# Shaping an antibody against a cadherin domain of human Fat 4

The target, a cadherin domain of human protocadherin Fat 4: PPGDIFKSIVENIPIGTSVISVTAHDPDADINGQLSYTIIQQMPRGNHFTIDEVKGTIYTNAEIDREFANLFELTVKANDQAVPIETRRYALKNVTILVTDLNDNVPMF

The starting antibody Fv: VH: QVQLVQSGAEVKKPGASVKVSCKASGYAGNLNLLSWVRQAPGQGLEWMGWIISVIGRTSYNQKLQGRVTMTTDTSTSTAYMELRSLRSDDTAVYYCARIMDTVGLTRSYWGQGTLVTVSS VL: DIVMTQSPDSLAVSLGERATINCKSSQSSSDGFFESDDITWYQQKPGQPPKLLIYWHSDHDSGVPDRFSGSGSGTDFTLTISSLQAEDVAVYYCQSEDNWVFTFGQGTKLEIK

Backbone model:
Amino acid sequence: PPGDIFKSIVENIPIGTSVISVTAHDPDADINGQLSYTIIQQMPRGNHFTIDEVKGTIYTNAEIDREFANLFELTVKANDQAVPIETRRYALKNVTILVTDLNDNVPMF
Amino acid sequence: QVQLVQSGAEVKKPGASVKVSCKASGYAGNLNLLSWVRQAPGQGLEWMGWIISVIGRTSYNQKLQGRVTMTTDTSTSTAYMELRSLRSDDTAVYYCARIMDTVGLTRSYWGQGTLVTVSS
Amino acid sequence: DIVMTQSPDSLAVSLGERATINCKSSQSSSDGFFESDDITWYQQKPGQPPKLLIYWHSDHDSGVPDRFSGSGSGTDFTLTISSLQAEDVAVYYCQSEDNWVFTFGQGTKLEIK
Repeated sequence: PPGDIFKSIVENIPIGTSVISVTAHDPDADINGQLSYTIIQQMPRGNHFTIDEVKGTIYTNAEIDREFANLFELTVKANDQAVPIETRRYALKNVTILVTDLNDNVPMF
Repeated sequence: QVQLVQSGAEVKKPGASVKVSCKASGYAGNLNLLSWVRQAPGQGLEWMGWIISVIGRTSYNQKLQGRVTMTTDTSTSTAYMELRSLRSDDTAVYYCARIMDTVGLTRSYWGQGTLVTVSS
Repeated sequence: DIVMTQSPDSLAVSLGERATINCKSSQSSSDGFFESDDITWYQQKPGQPPKLLIYWHSDHDSGVPDRFSGSGSGTDFTLTISSLQAEDVAVYYCQSEDNWVFTFGQGTKLEIK
């Protein structure tokens, strides 16, 4: 699908490091135009990343180890906050995060 | 410490192919994610494509689709970019580079560049 | 596909003065709904390969001098050099990523006035 985001991080990056912001806006925004952001799926399964519900900034939330996975696929949901809940509109964005080796920065012999 | 060393300059005729090599000093991890960028004389940078060998994926600039192939040889820590059906407007300096927007990376790594001249 | 347009194509600034380089994307993303503030800036000095300058608006200590800063959102982004130094003479490129495709701006040549 169009608009997929790709980002790369080094392994062993500190927990709580910002990775990318996935900000959205409703082009037909009304008074309820403030959006809420959630990660609805992480593959591989886990909690390695979190998202700021207000800002849409994705952060690391667990230690990132290439032995566990060298690639993560996240599905981010942005929804309006309309009431009642069943009238809320939303959009999805796929984010692919590649985990690179530390050797990309410093040779090891 | 990390160096990308490219093959030497080449002069080619239209219709020919060129294969530029890029050898990484250091561990093979430097080839897990590699981009190729070219720059025509007096002009700006043009991304050609990238190879993510760890997941077996390539992505090529659509303008070059069908004419470019990027490969790696991990046994020699060398990446290759082959551009086929050369035209005079392919004259440029060709760089291999680690330019992916990577969180935690404190510097980029670029090869020294390889001048490819296409003339009849 | 996203097109990145820089302005101006060239500028001359006196030593110690502020330099401002603008970068505008043709759209914030290919889907028209999500925006990314993730713009990367490169510096290229004559006869050298380009060098990473700022990624994701300088959120991390990258070793880049404090006089360089990036700002902007949506489709409009700015690189600012607060006090121009002689070693800052270079061509500057902005770069974005969308849908696994990288795009560079056409470059801005910065000179000493």

The site runs along the target's strand from Ile5 to Val10, the neighbouring stretch from Val19 to Pro27, and residues from Ala91 to Asn105. Antibody residues are marked VH or VL, unmarked residues are the target's, and numbering is sequential along each chain. Each mutant is compared with the parent, the best design so far. All structures and outcomes here come from computation, and none from experiment.

## The CDR1 loops and their neighbours

VH Ala28 has no steady contact, while VL Asp31 forms a salt bridge with Lys93. Is VH Ala28Asn + VL Asp31Gly likely to harm binding?

Prediction: yes, likely harmful. No reliable pose emerges. Losing the salt bridge may matter in this parent, but the two changes cannot be separated.

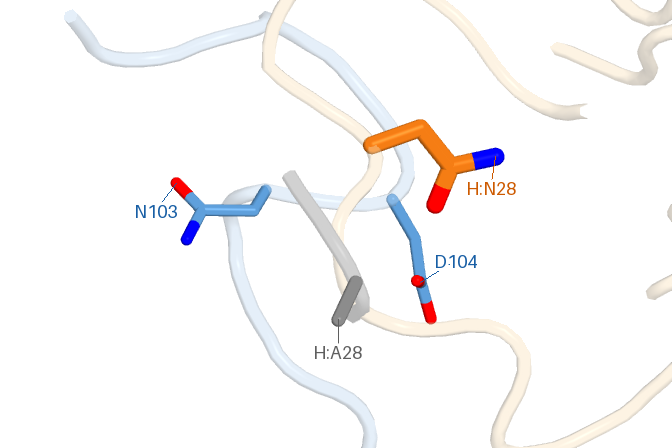
VH Ala28Asn, laid onto the parent's pose near Asn103 and Asp104, with the old side chain gray, the new one orange and target residues blue. These views use one predicted model apiece and draw its polar contacts as dashes; some don't hold up in repeat predictions, and the text doesn't count them.

VH Leu33 packs against Leu98, VH Tyr109 grazes Asp104 and Asn105, and VL Ser29 has no steady partner. VL Phe34 lies among Val22, Ala24, Ala78, Ala91, Leu92 and Lys93. Is VH Leu33Gly + VH Tyr109Arg + VL Ser29Leu + VL Phe34Gln tolerated without loss of affinity?

Prediction: no, affinity is lost. The mutant cannot be placed with confidence. Polar glutamine probably suits that largely hydrophobic patch poorly, and glycine removes the side chain that met Leu98.

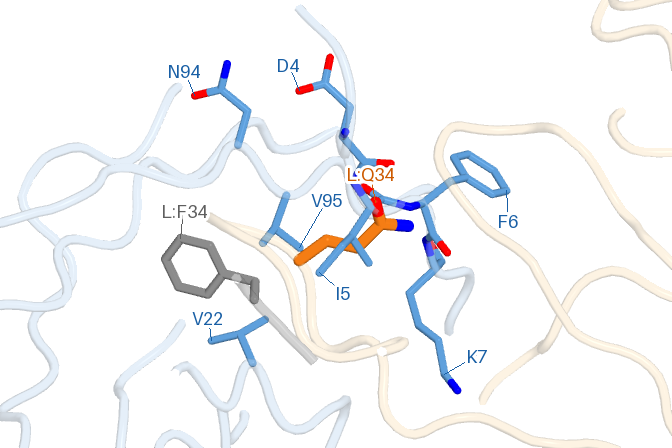
VL Phe34Gln, laid onto the parent's pose near Ile5, Phe6, Lys7 and Val22.

VL Phe33 covers Ala24 through Pro27 and Ala91, with a backbone hydrogen bond to His25. VL Asn99 pairs with the backbone of Asp4. In deciding what to keep, should we expect VL Phe33Glu + VL Asn99Asp to bind worse than the parent?

Prediction: no, it should bind better, and it becomes the parent. Both backbone bonds survive. VL Glu33 gives up the ring's packing, but VL Phe34 adds Thr23 and Tyr37, so the loop may seat its neighbouring ring better.

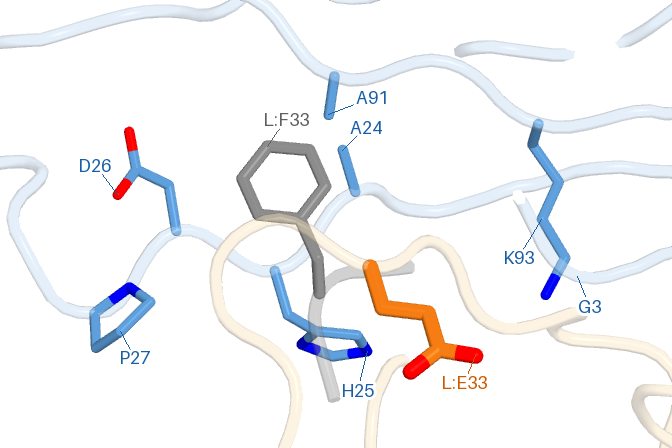
VL Phe33Glu beside Ala24, His25, Asp26 and Pro27.

## CDR-H3 and the surrounding loops

VH Thr102 hydrogen-bonds to Ser8 and packs along Ser8 to Val10 and against Asn105. VH Leu105 touches Val10, Leu102 and Asn105. Does VH Thr102Arg + VH Leu105Phe help or hurt?

Prediction: it hurts badly. With no dependable pose to inspect, we can only infer that the larger side chains crowd a loop lying close against the strand.

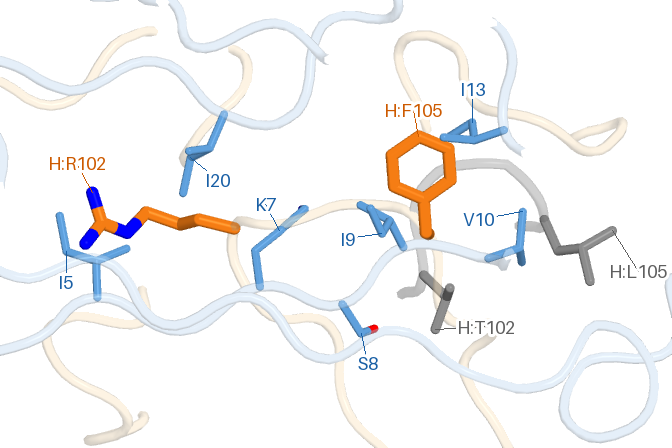
VH Thr102Arg + VH Leu105Phe, laid onto the parent's pose near Ser8, Ile9 and Val10.

VH Tyr27 packs against Asn103 and hydrogen-bonds to it, while VL Gly32 only brushes His25 and Ala91. Does the VH Tyr27Thr + VL Gly32Phe mutant retain less affinity than the parent?

Prediction: no, it holds more, and both changes carry forward. VH Thr27 makes no steady contact, but VL Phe32 reaches Asp26, Leu35, Asn79, Asp80 and Arg89 through Ala91. Covering surface that glycine could not reach is the likely gain.

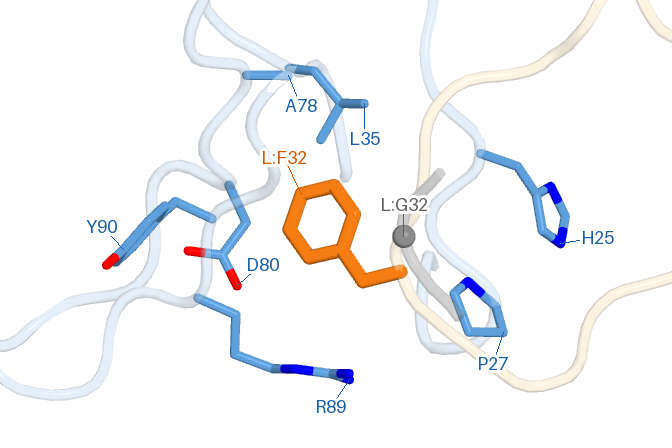
VL Gly32Phe among Leu35, Asp80, Arg89 and Tyr90.

VH Asp101 now just grazes Ser8, and VL Asp99 hydrogen-bonds to the backbone of Asp4. Is the VH Asp101Tyr + VL Asp99Gln mutant a weaker or stronger partner?

Prediction: much weaker, it appears. Its pose is uncertain. Both replacements are larger and remove a negative charge, so crowding or altered electrostatics could be responsible.

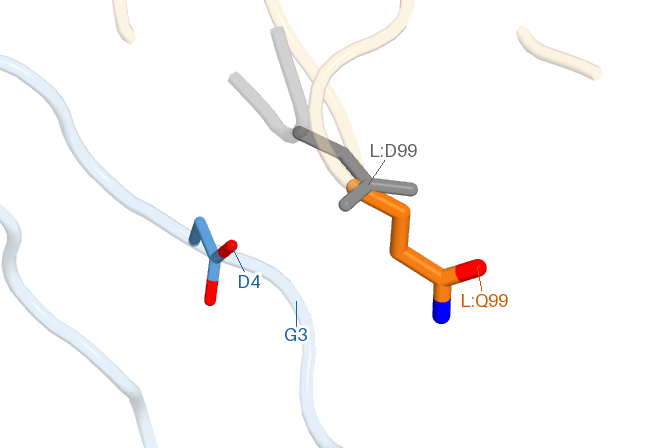
VL Asp99Gln near Gly3 and Asp4.

In CDR-H2, VH Ile52 rests on Phe6 and VH Arg57 has no steady contact. Is VH Ile52Leu + VH Arg57Lys likely to be harmful to binding?

Prediction: yes, likely harmful. VH Leu52 still meets Phe6, and VH Lys57 stays free. Elsewhere, VH Leu105 leaves Asn105 while VH Asp101 gains a salt bridge to Lys7. These contacts do not clearly explain the loss.

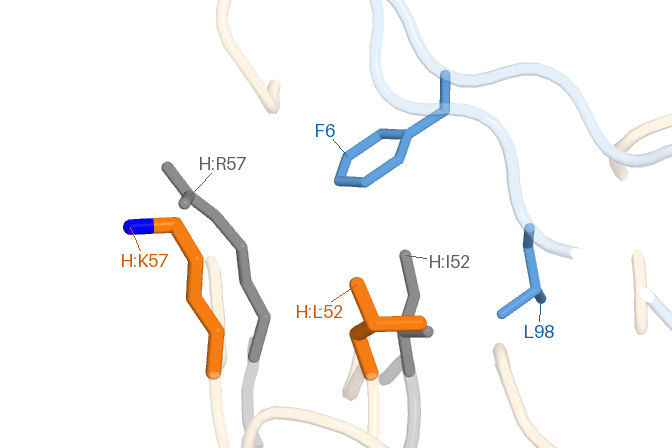
VH Ile52Leu + VH Arg57Lys, shown with Phe6 and Leu98.

VH Gly104 sits lightly against Val10 and Ile13. VL Glu97 packs against Ile5 and Phe6 and hydrogen-bonds to the latter's backbone. Is VH Gly104Tyr + VL Glu97Gln tolerated?

Prediction: no, a great deal of affinity is lost. The pose shifts, VH Tyr104 finds no steady partner, and VL Gln97 keeps only the Phe6 packing. VH Thr102 loses its bond to Ser8, suggesting that replacing the glycine disturbs CDR-H3.

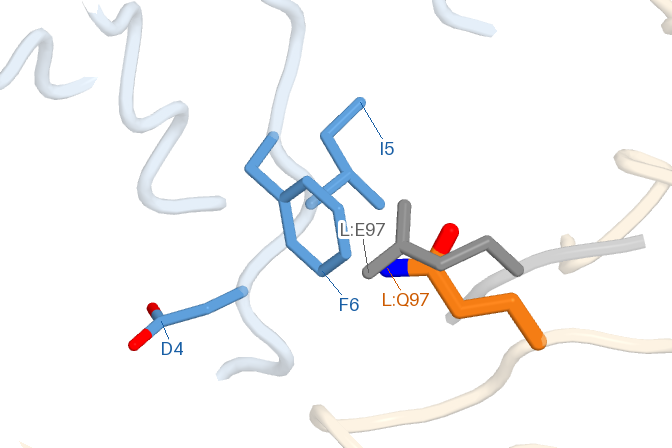
VL Glu97Gln beside Asp4, Ile5 and Phe6.

## The VL loops and their VH partners

VL Asp37 hydrogen-bonds to Thr23, and VL Asp38 bridges to Lys7 and touches Ile20. VL Asp59 has no steady contact, and VL Asp99 holds the Asp4 backbone. Should VL Asp37Asn + VL Asp38Met + VL Asp59Glu + VL Asp99Pro bind worse than the parent?

Prediction: yes, far worse. VL Asn37 and VL Glu59 have no steady partners, VL Met38 merely brushes Ile20, and VL Pro99 lies against Phe6. Methionine cannot form a salt bridge and proline has no backbone NH to donate, so several lost polar links probably add up.

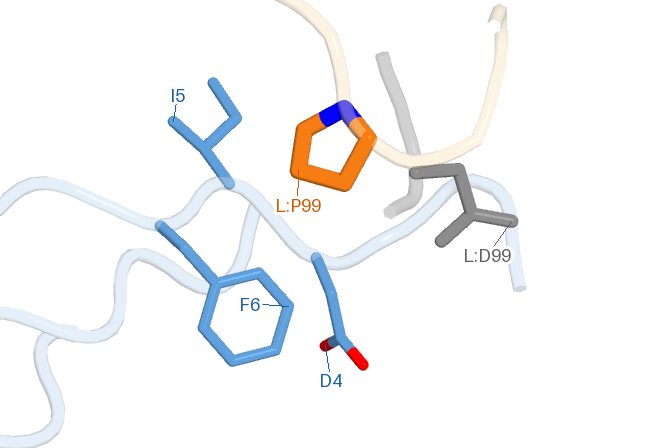
VL Asp99Pro near Asp4, Ile5 and Phe6, with the parent laid onto the mutant's pose.

VL Ser29 and VL Asp31 now both skim His25 and Pro27. VL Glu35 pairs with the Thr23 backbone and packs against Ala24 and His25, while VL Ser36 has no steady contact. Does VL Ser29Pro + VL Asp31Gly + VL Glu35Val + VL Ser36Asn help or hurt?

Prediction: it helps, and this mutant becomes the parent. VL Pro29 settles on His25, VL Gly31 still skims the surface, VL Val35 keeps the backbone bond, and VL Asn36 hydrogen-bonds to Lys93. The new contacts may share the credit. Unlike in the starting design, VL Asp31 has no salt bridge to lose here.

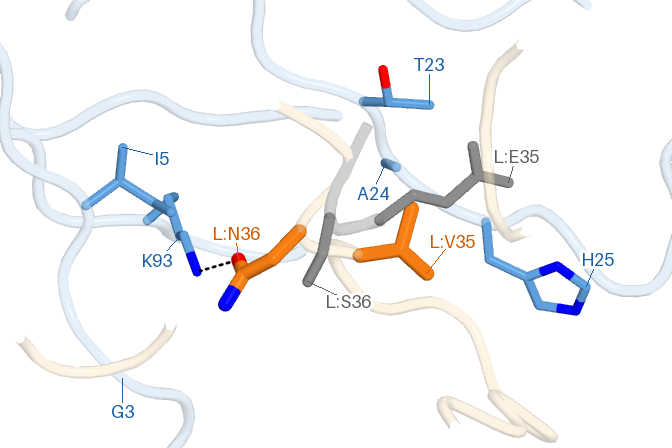
VL Glu35Val + VL Ser36Asn near Thr23, Ala24, His25 and Lys93.

VH Thr27 has no steady contact, and VL Glu97 now packs only against Ile5. Does the VH Thr27Tyr + VL Glu97Gln mutant retain less affinity?

Prediction: no, it holds more, and we keep both changes. The restored VH Tyr27 just reaches Asn103. VL Gln97 touches Ile5 and Phe6 and bonds to the Phe6 backbone, which a neutral amide can do without burying a charge. This points toward VH Gly104Tyr as the earlier difficulty, although the parents differ.

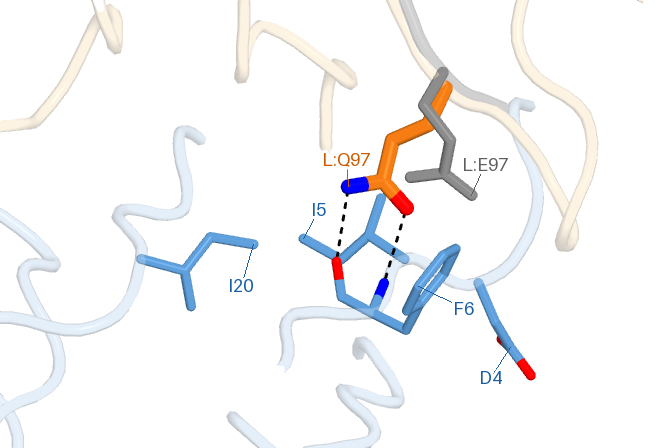
VL Glu97Gln alongside Ile5 and Phe6.

VH Leu33 lightly touches Ser8 and Leu98, and VL Pro29 rests on His25. Is the VH Leu33Lys + VL Pro29Ala mutant a weaker or stronger partner?

Prediction: far weaker, it appears. VL Ala29 keeps His25 and adds a hydrogen bond through its backbone, but VH Lys33 only grazes Phe6, and VH Thr102 loses its Ser8 bond. A charge beside hydrophobic surface, or a looser CDR-L1, could explain the drop.

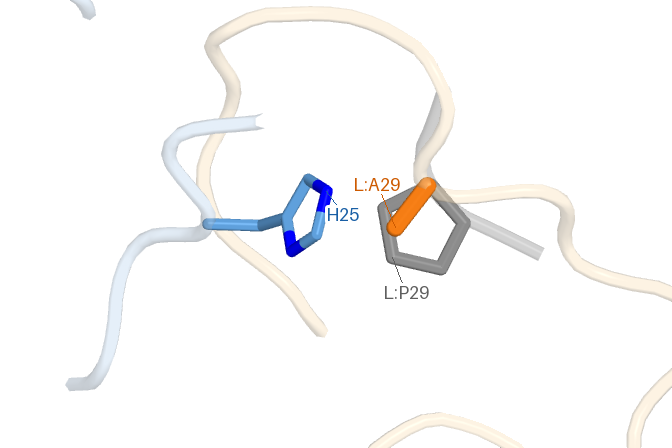
VL Pro29Ala next to His25.

VH Ile52 now packs against Leu98, and VL Trp100 against Phe6 and Thr96. Is VH Ile52Leu + VL Trp100Ser likely to harm binding?

Prediction: yes, likely harmful. VH Leu52 keeps Leu98, while VL Ser100 trades the ring's packing for a backbone bond to Asp4. Uncovering Phe6 is a plausible cost, though VH Ile52Leu appears in both mutants that test it without either improving.

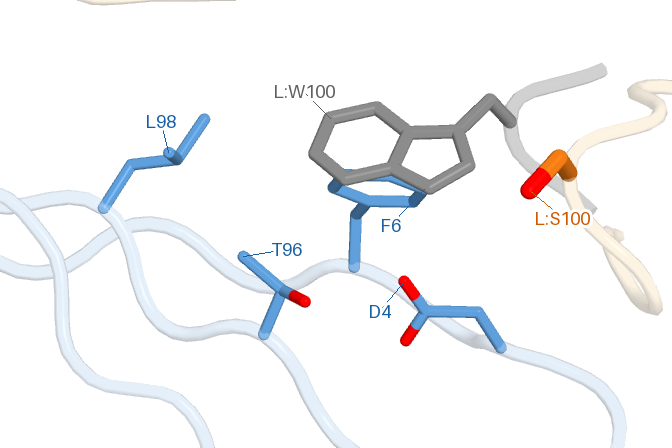
VL Trp100Ser with Asp4, Phe6 and Thr96.

VH Val103 packs against Lys7, Ile9 and Ile13 and pairs with the backbones of Ser8 and Val10. VL Phe32 covers Asp26, Leu35, Ala78 through Asp80, and Arg89 through Ala91. Is VH Val103Thr + VL Phe32Tyr tolerated without loss of affinity?

Prediction: no, affinity falls. VH Thr103 keeps only Ile13 and loses both backbone bonds. VL Tyr32 hydrogen-bonds to Asp26, Asp28 and Asp80 but leaves Ala78, Asn79, Tyr90 and Ala91. The new bonds apparently fail to repay the lost pairing and packing.

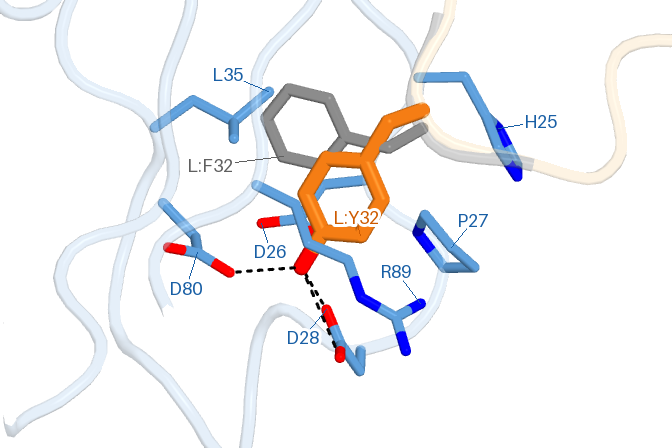
VL Phe32Tyr among Asp26, Asp28, Leu35, Asp80 and Arg89.

## What this target wants

The best design is the parent produced by VH Thr27Tyr + VL Glu97Gln. It is predicted to bind far better than the start, with a confidently modelled interface, and all its net changes lie in VL.

Its sequence: VH: QVQLVQSGAEVKKPGASVKVSCKASGYAGNLNLLSWVRQAPGQGLEWMGWIISVIGRTSYNQKLQGRVTMTTDTSTSTAYMELRSLRSDDTAVYYCARIMDTVGLTRSYWGQGTLVTVSS VL: DIVMTQSPDSLAVSLGERATINCKSSQSPSGFEFVNDDITWYQQKPGQPPKLLIYWHSDHDSGVPDRFSGSGSGTDFTLTISSLQAEDVAVYYCQSQDDWVFTFGQGTKLEIK

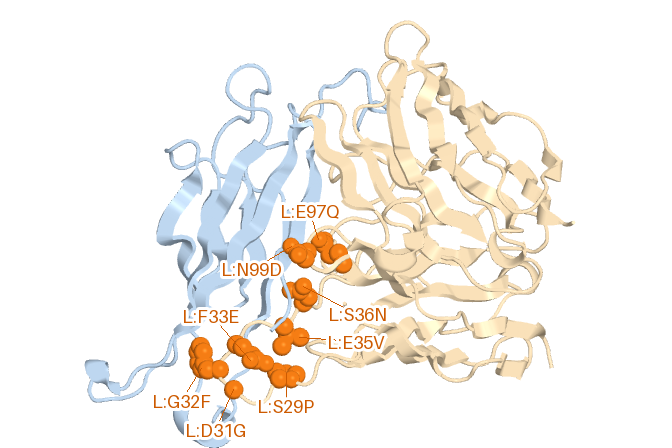
The final complex, with the target pale blue, the binder pale orange and side chains that differ from the start as orange spheres.

Since changes always come in groups, the lessons for single positions are inferences. The predictions favor phenylalanines at VL 32 and VL 34, covering the surface around Ala78 and Ala91, and aromatic packing on Phe6 from VH Trp50 and VL Trp100. They favor a compact CDR-H3, with VH Thr102, VH Val103 and VH Gly104 following the strand from Ser8 to Val10.

Around this packing, they favor backbone pairing at VL 33, 35 and 99, where the side chain has some freedom, and proline at VL 29 against His25. Amides suit VL 36 and VL 97, and aspartates at VL 37 and VL 38 meet Thr23 and Lys7.

They discourage added bulk in CDR-H3, glycine or lysine at VH 33, proline at VL 99, and polar replacements for the hydrophobic residues at VH 103, VL 34 and VL 100.